# Nanobody substitutions against a Rhizobium plasmid stabilization system protein

Target, a plasmid stabilization system protein from Rhizobium: MDIVFAPAAAQDIEEIGDYIYAENPPAAIRFIMGLRSRCSRIADAPNGGAPRFSLWPGLRSVGFRPYIIFYTVHDDSVRIERVLHGARDIEAILGDD

Starting nanobody (VHH), numbered sequentially along the chain: QVQLVESGGGLVQAGGSLRLSCAASGRTDNIYLIGWFRQAPGKERDIVAAIFRKYGSTYYADSVKGRFTISRDNAKNTVYLQMNSLKPEDTAVYYCNAFLRDSETGEYIDSWGQGTQVTVSS

The predicted pose of the binder on its target:
Amino acid sequence: MDIVFAPAAAQDIEEIGDYIYAENPPAAIRFIMGLRSRCSRIADAPNGGAPRFSLWPGLRSVGFRPYIIFYTVHDDSVRIERVLHGARDIEAILGDD
Amino acid sequence: QVQLVESGGGLVQAGGSLRLSCAASGRTDNIYLIGWFRQAPGKERDIVAAIFRKYGSTYYADSVKGRFTISRDNAKNTVYLQMNSLKPEDTAVYYCNAFLRDSETGEYIDSWGQGTQVTVSS
């Protein structure tokens, strides 16, 4: 089962990576590699993430502290929809627009 | 699309060296990172080394630091993994991986090679 990162998730990853890189370049690299590894494990049990159906149809989430990975499951792929810091107002980001 | 072709695997005695190559073809200008993963039998696929295009930096797993060197030949669109002081625990299938942004859709996509077997005998 393939992993695809939606454009918004791709932008999330780049922004977080750039933020960390400004202060700690090795940590930014570990973040990106760790995130990809965590996403790979979603494909092993795609329905294991917490349902977030009130935000988006079919949306699920898993933790990658301090971030939350939001994803949807499709026939041949897991699509990573967003990667957001857990302190952010998730409902305002995903639920209103 | 990006296509990745690995070469250079084989059987080597402990303490020996091998050099893996990964030739990248297609739309390589959108690669965010390229590198090497490995998978031993019964284990998860683990990062070995990577080059990040945006940051111009390299990453090495702790288990290979000082022994392995990743490098890039821009003219050939080829990434190399020089593996020195090999140990039996380095035995695995080694995969080239590119993490790239599709310029038309804006999605990030993993592209994987077919893998090359490295076996280190004691």

All structures and binding changes here were computationally predicted, and none was measured in the lab.

Design 1. The p.Asp110Thr variant's predicted binding to the target underperformed that of the starting sequence. Asp110, in the binder's CDR3, had formed a salt bridge with target Arg36, whereas the uncharged threonine only grazed that arginine. Losing the charge pair was the likely cost, and Asp110 was kept.

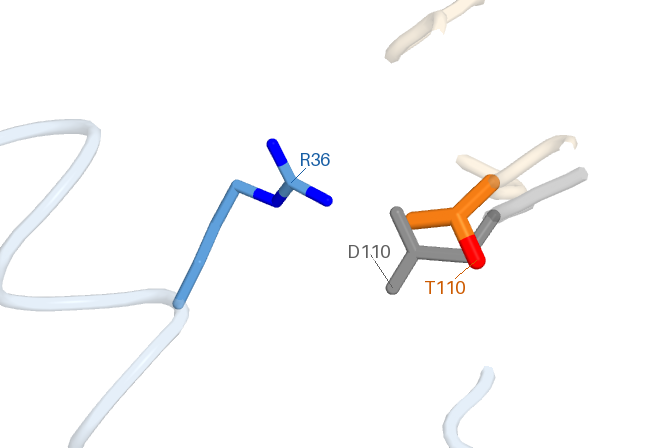
Close-up of p.Asp110Thr by target Arg36, with the old side chain in gray, the new one in orange and target residues in blue. Dashes in these pictures mark polar contacts in a single prediction; some don't hold up in repeat predictions, and the text doesn't count them.

Design 2. Predicted binding after p.Tyr32Arg and p.Phe99Trp improved. In CDR1, Tyr32 had rested against target Glu14 and Ile32, and arginine instead made a salt bridge with Glu14. In CDR3, tryptophan kept the phenylalanine's contacts with target Phe5 and Arg36, while its larger ring also reached Ile13 and Ile32. Charge pairing, fuller hydrophobic packing or both could have helped. The two substitutions entered the parent sequence.

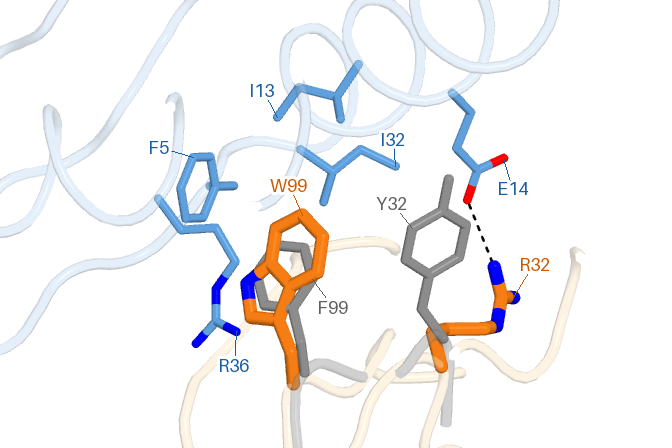
p.Tyr32Arg and p.Phe99Trp with target Phe5, Ile13, Glu14, Ile32 and Arg36.

Design 3. What p.Ala50Pro and p.Tyr55Ala produced, both in CDR2, was much weaker modelled binding. Tyr55 had hydrogen-bonded to target Asp18 and the backbone of Gly17 and Asp18, and had lain against Tyr21 and Ile29. Alanine retained only the Tyr21 contact. Proline added target Ile29 to position 50's contact with Met33, but may have strained the backbone. Binder Lys54 also lost its salt bridge to Asp18, and a few gains elsewhere apparently did not compensate. Neither substitution was kept.

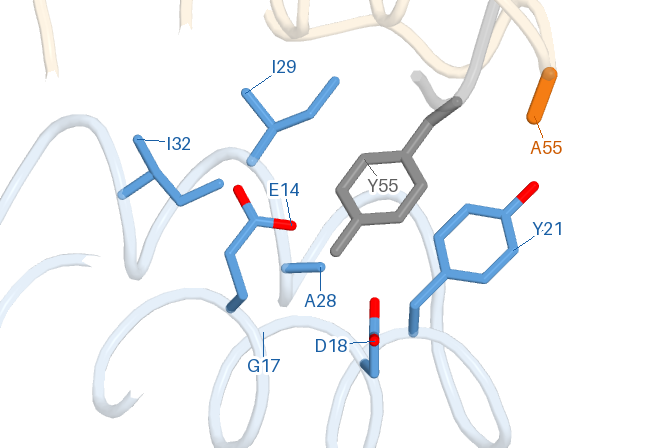
p.Tyr55Ala with target Glu14, Gly17, Asp18, Tyr21, Ala28, Ile29 and Ile32.

Design 4. The computed effect of p.Tyr108Met was favorable for binding. This CDR3 residue kept its backbone-to-backbone hydrogen bond with target Phe5, which lies in a strand, and its packing against Phe5 and Ala10. It gave up the tyrosine's packing and hydrogen bond with target Glu14 and gained nothing new, so the contacts did not explain the improvement. Met108 joined the parent sequence.

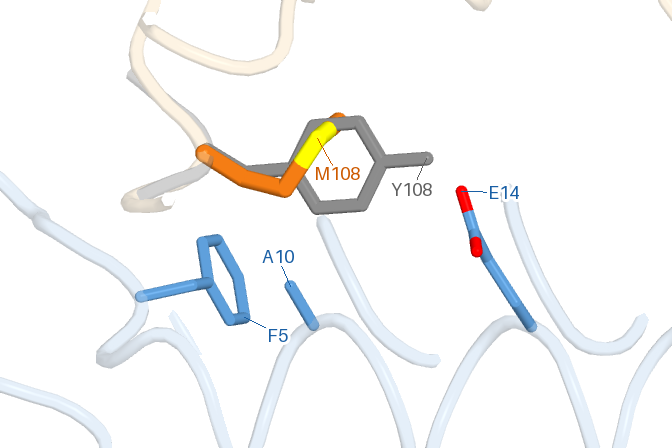
p.Tyr108Met with target Phe5, Ala10 and Glu14.

Design 5. The variant carrying p.Asn97Arg and p.Glu107Gln fell far short of the parent sequence in predicted binding. It could not be placed reliably on the target, leaving its contacts unknown. In the parent's CDR3, Asn97 had hydrogen-bonded to target Arg36, and Glu107 had paired with Arg79 while touching Val4 and Pro7. Putting a positive charge near one arginine and removing a negative charge from beside another were both plausible harms. The pair was dropped.

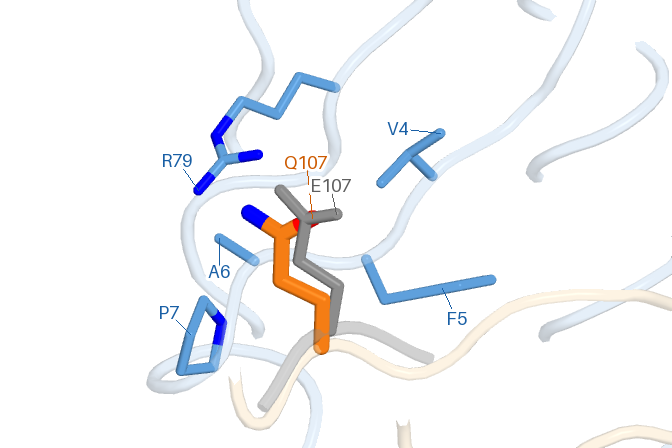
p.Glu107Gln, overlaid on the parent's pose, with target Val4, Phe5, Ala6, Pro7 and Arg79.

Design 6. Modelled binding after p.Gly106Lys was essentially unchanged. The CDR3 glycine had only brushed target Pro7 and Ala10. Lysine packed against Pro7 but found no charge partner, and binder Arg101 lost its contact with Ala10. The position seemed to accommodate a long side chain without profiting from it, and Gly106 stayed.

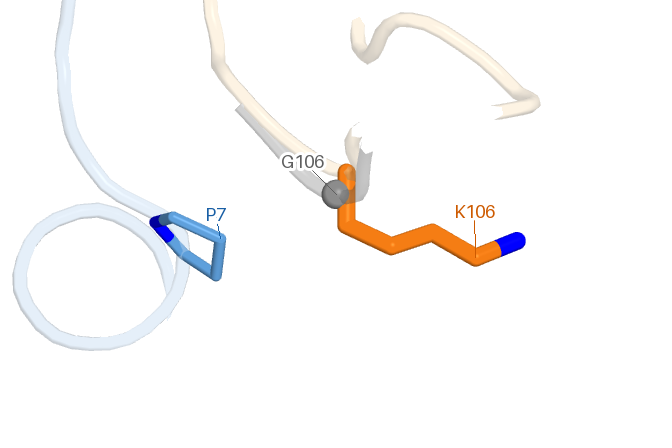
p.Gly106Lys beside target Pro7.

Design 7. On its own, p.Glu107Gln produced weaker predicted binding. Glutamine still touched target Val4 but lost the Arg79 salt bridge and the Pro7 contact, and binder Ser57 came away from target Ile29. Since glutamine is nearly the same shape as glutamate, the charge was probably what mattered. The drop was smaller than in design 5, suggesting that Arg97 had added to the damage there. Glu107 was retained.

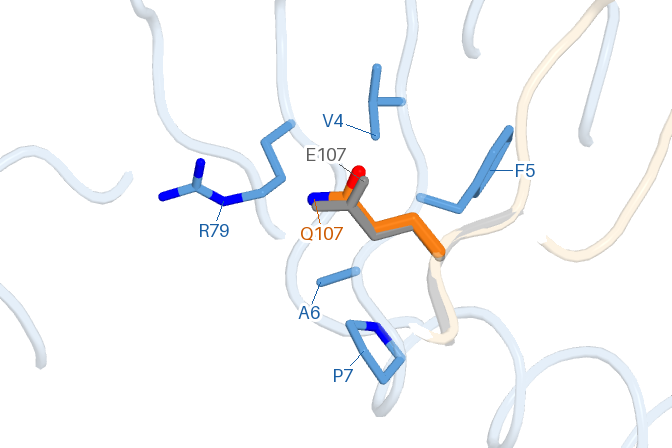
p.Glu107Gln with target Val4, Phe5, Ala6, Pro7 and Arg79.

Design 8. The combined effect of p.Trp99Leu and p.Asp110Arg was strongly unfavorable for predicted binding, and no dependable pose emerged. Leucine offered less surface than Trp99 to cover target Phe5, Ile13, Ile32 and Arg36, while arginine replaced Arg36's salt-bridge partner with a like charge. Either could have unsettled CDR3, and neither was carried forward.

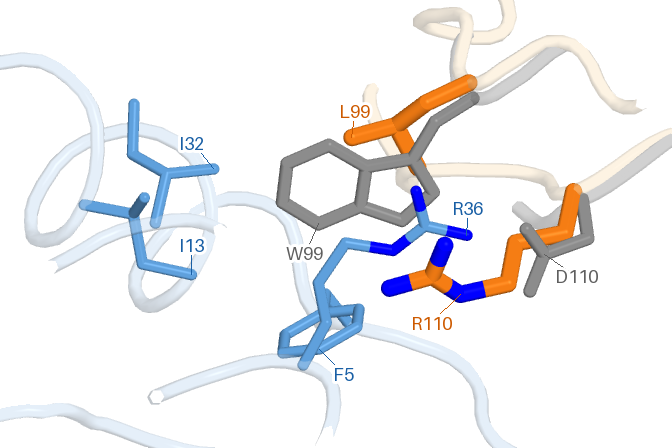
p.Trp99Leu and p.Asp110Arg, overlaid on the parent's pose, with target Phe5, Ile13, Ile32 and Arg36.

Design 9. With p.Tyr55Lys and p.Met108Gln, the variant's expected binding greatly underperformed the parent sequence, and its position on the target was too uncertain to read. Lysine removed the tyrosine that had packed on target Tyr21 and hydrogen-bonded at Gly17 and Asp18. Glutamine introduced a polar group where methionine had met hydrophobic Phe5 and Ala10. Their separate costs could not be resolved, and the parent sequence stood.

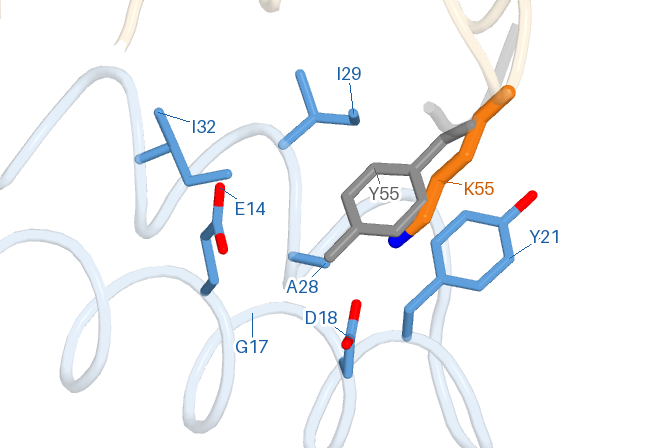
p.Tyr55Lys, overlaid on the parent's pose, with target Glu14, Gly17, Asp18, Tyr21, Ala28, Ile29 and Ile32.

Design 10. Computed binding after the CDR2 substitutions p.Phe52Asp and p.Ser57Ala improved. Phe52 had packed against target Ile29, Ile32 and Met33, whereas aspartate reached only Ile29. Alanine made less contact with Ile29 than serine had, and binder Arg101 lost its contact with target Ala10. These losses did not account for the gain. A smaller residue at 52 might have let the loop settle differently, but neither substitution was tested alone. Both entered the parent sequence.

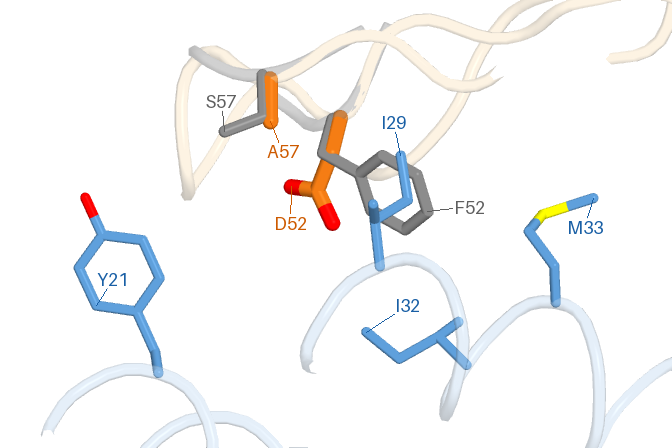
p.Phe52Asp and p.Ser57Ala with target Tyr21, Ile29, Ile32 and Met33.

Design 11. What p.Met108Arg produced was largely unaltered predicted binding. Like methionine in this parent, arginine made the backbone hydrogen bond to target Phe5 and packed against it. Its long aliphatic stem presumably stood in for methionine, and its charge formed no salt bridge with target Glu14. Met108 remained.

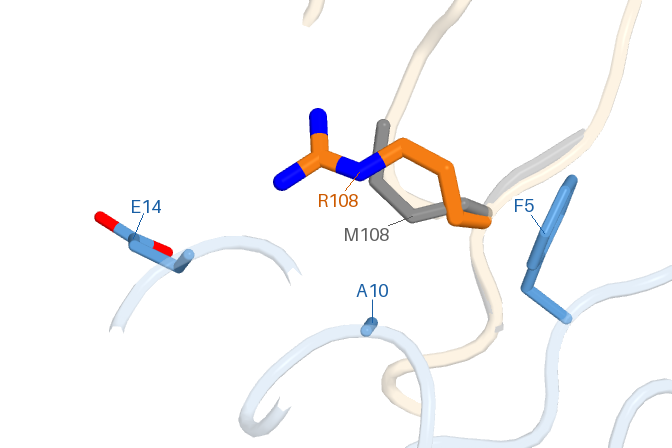
p.Met108Arg with target Phe5, Ala10 and Glu14.

Design 12. The modelled effect of p.Tyr55His was unfavorable for binding. Histidine preserved a hydrogen bond to target Asp18 and packing with Tyr21, but lost the bonds to the Gly17 and Asp18 backbone and the packing on Gly17 and Ala28. Binder Leu33, Asp52 and Ile109 also lost contacts. The smaller ring was probably too short to reach everything tyrosine did, and Tyr55 was kept.

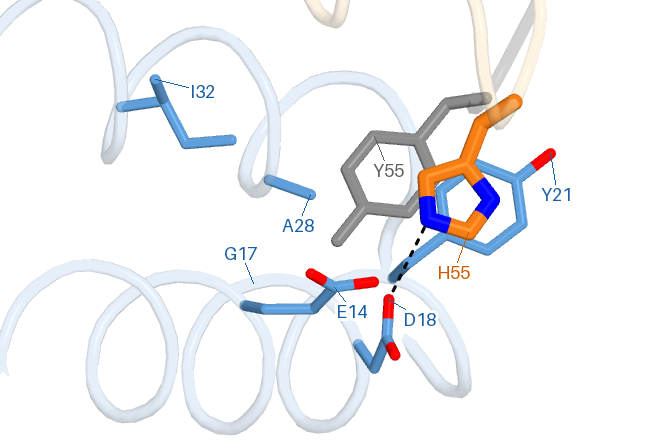
p.Tyr55His with target Glu14, Gly17, Asp18, Tyr21, Ala28 and Ile32.

Design 13. The p.Tyr55Lys and p.Trp99Phe variant was predicted to bind less well than the parent sequence. Lysine touched only target Tyr21, making no salt bridge with Asp18 and none of the tyrosine's hydrogen bonds. Phenylalanine held target Phe5, Ile32 and Arg36 but no longer reached Ile13. Among other shifts, binder Arg32 gained a salt bridge to Asp18 and Lys54 lost one to Glu14. Both substitutions thinned their own contacts, so either might have been responsible, and both were discarded.

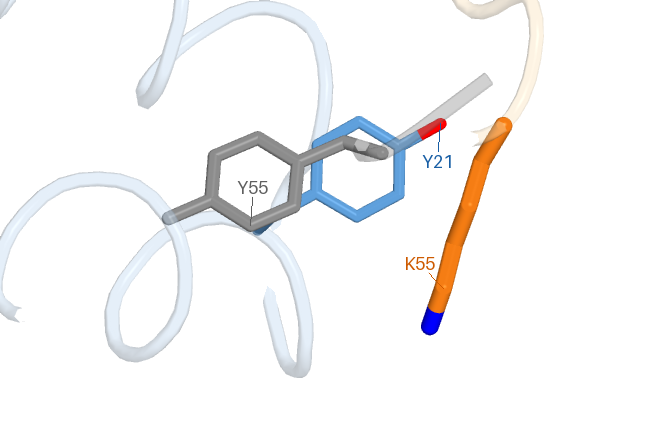
p.Tyr55Lys beside target Tyr21, with the parent binder overlaid on the variant's pose.

Design 14. Predicted binding after p.Met108Tyr improved. Tyrosine kept the backbone bond and packing with target Phe5, added packing on Ala10 and Glu14, and hydrogen-bonded to Glu14. Binder Arg101 also regained Ala10. This reversed design 4, where the same tyrosine contacts had not given it the advantage. The parent had since acquired Asp52 and Ala57, so the preference at 108 apparently depended on the rest of the binder. Tyr108 returned to the parent sequence.

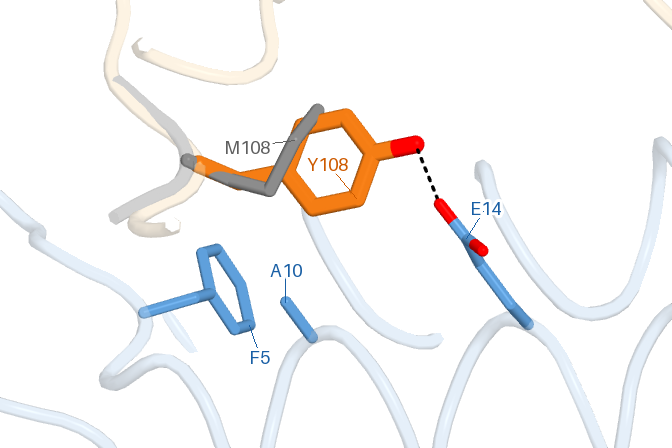
p.Met108Tyr with target Phe5, Ala10 and Glu14.

Design 15. Together, p.Tyr108Asp and p.Asp110Leu produced much weaker computed binding. Aspartate kept the backbone bond to target Phe5 and packing on Phe5 and Ala10, but lost both interactions with Glu14, whose charge it might have repelled. Leucine gave up the Arg36 salt bridge for a backbone hydrogen bond with target Ile3 and packing on Ile3 and Phe5. The extra contact along the strand evidently did not offset the combined losses, and neither substitution was adopted.

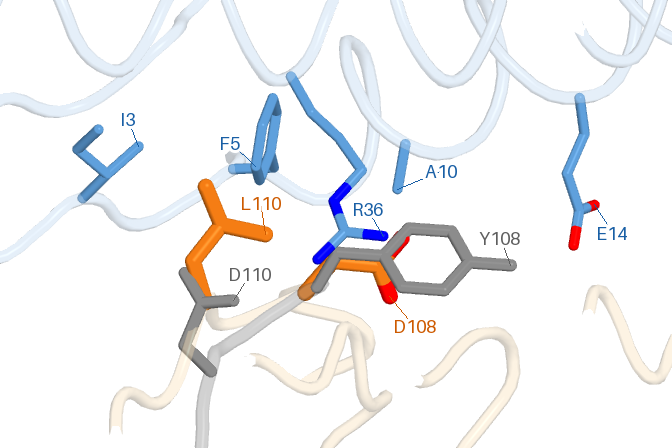
p.Tyr108Asp and p.Asp110Leu with target Ile3, Phe5, Ala10, Glu14 and Arg36.

Design 16. The effect of p.Asp52Gly was strongly unfavorable for predicted binding. Glycine scarcely reached target Ile29, against which aspartate had packed. Binder Tyr55 lost its packing and backbone hydrogen bond at target Gly17, and Leu33 shifted from target Met33 to Ile32. So large a drop for so small a direct loss suggested that a side chain at 52 helped hold CDR2 in shape. Asp52 stayed.

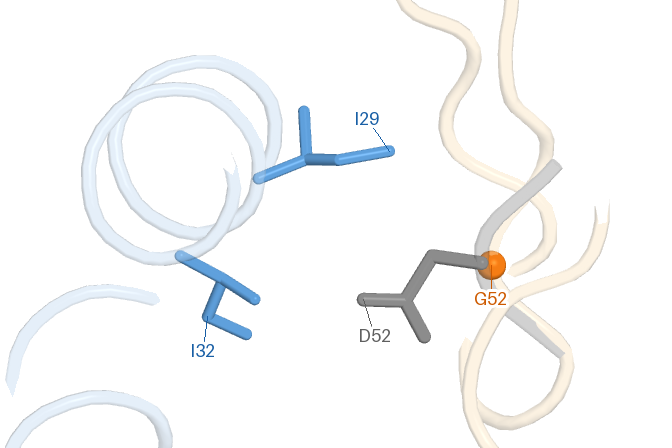
p.Asp52Gly with target Ile29 and Ile32.

Design 17. The p.Leu33Trp and p.Tyr55Asn variant's modelled binding underperformed the parent sequence. In CDR1, tryptophan added target Ile13 and Ile32 to the leucine's contacts with Ile29 and Met33. Asparagine kept only target Tyr21, losing the hydrogen bonds and the packing on Gly17 and Ala28. Binder Arg32 gained a salt bridge with target Asp18, while Asp52 and Ile109 lost contacts. Design 12 made the loss of Tyr55 the likelier cause, although Trp33 was never tested alone. Neither was kept.

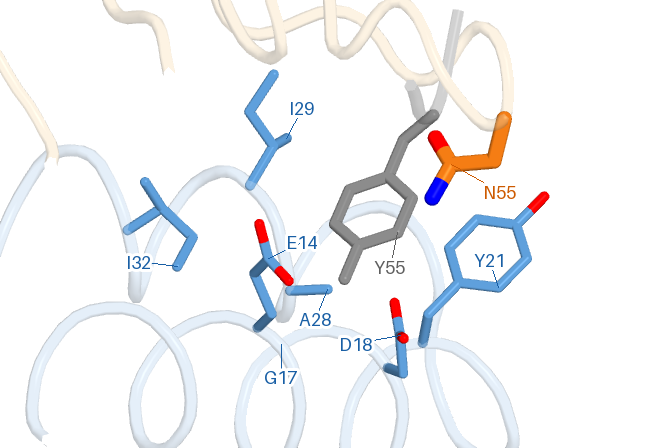
p.Tyr55Asn with target Glu14, Gly17, Asp18, Tyr21, Ala28, Ile29 and Ile32.

The best sequence overall was design 14, which differed from the start by p.Tyr32Arg, p.Phe52Asp, p.Ser57Ala and p.Phe99Trp. It was predicted to bind far better than the starting nanobody, with a confidently modelled interface.

Final sequence: QVQLVESGGGLVQAGGSLRLSCAASGRTDNIRLIGWFRQAPGKERDIVAAIDRKYGATYYADSVKGRFTISRDNAKNTVYLQMNSLKPEDTAVYYCNAWLRDSETGEYIDSWGQGTQVTVSS

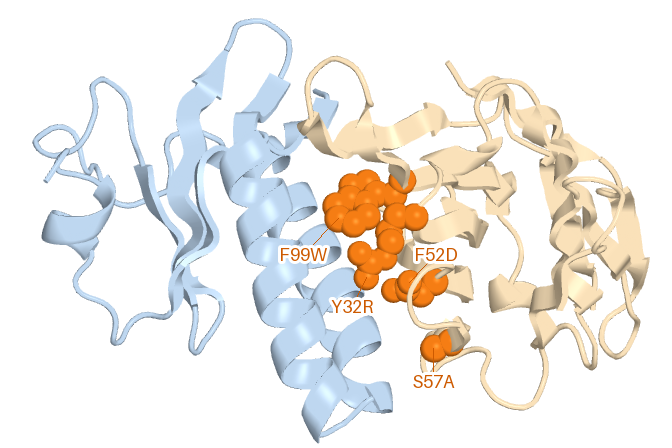
The final complex, with the target in pale blue, the binder in pale orange and side chains that differ from the start as orange spheres.

In CDR3, the predictions favored acidic residues facing the target's arginines: Asp110 for Arg36 and Glu107 for Arg79. Binder Asn97 also hydrogen-bonded to Arg36, and Arg101 paired with target Glu14. Tryptophan at 99 gave the broadest coverage of target Phe5, Ile13 and Ile32, although it was never varied alone. Position 108 bonded to the Phe5 backbone and accepted long or aromatic side chains, with tyrosine preferred in the final background.

In CDR2, the predictions favored Tyr55, which combined ring packing on target Tyr21 with hydrogen bonds at Gly17 and Asp18, beside the salt bridge from binder Lys54 to Asp18. Every design that replaced this tyrosine fared worse. Position 52 did well as aspartate alongside Ala57, while binder Leu33, Ile47, Ala50 and Tyr59 covered the hydrophobic patch at target Ile29 and Met33. Arg32 arrived with an improvement, but its Glu14 salt bridge was not among the final contacts.

The changes to avoid, by these predictions, were neutralizing binder 107 or 110, replacing Tyr55 and putting glycine at 52. Arginine at 97 or 110, near target Arg36, and glutamine or aspartate at 108 were also suspect, though each appeared only in a double substitution.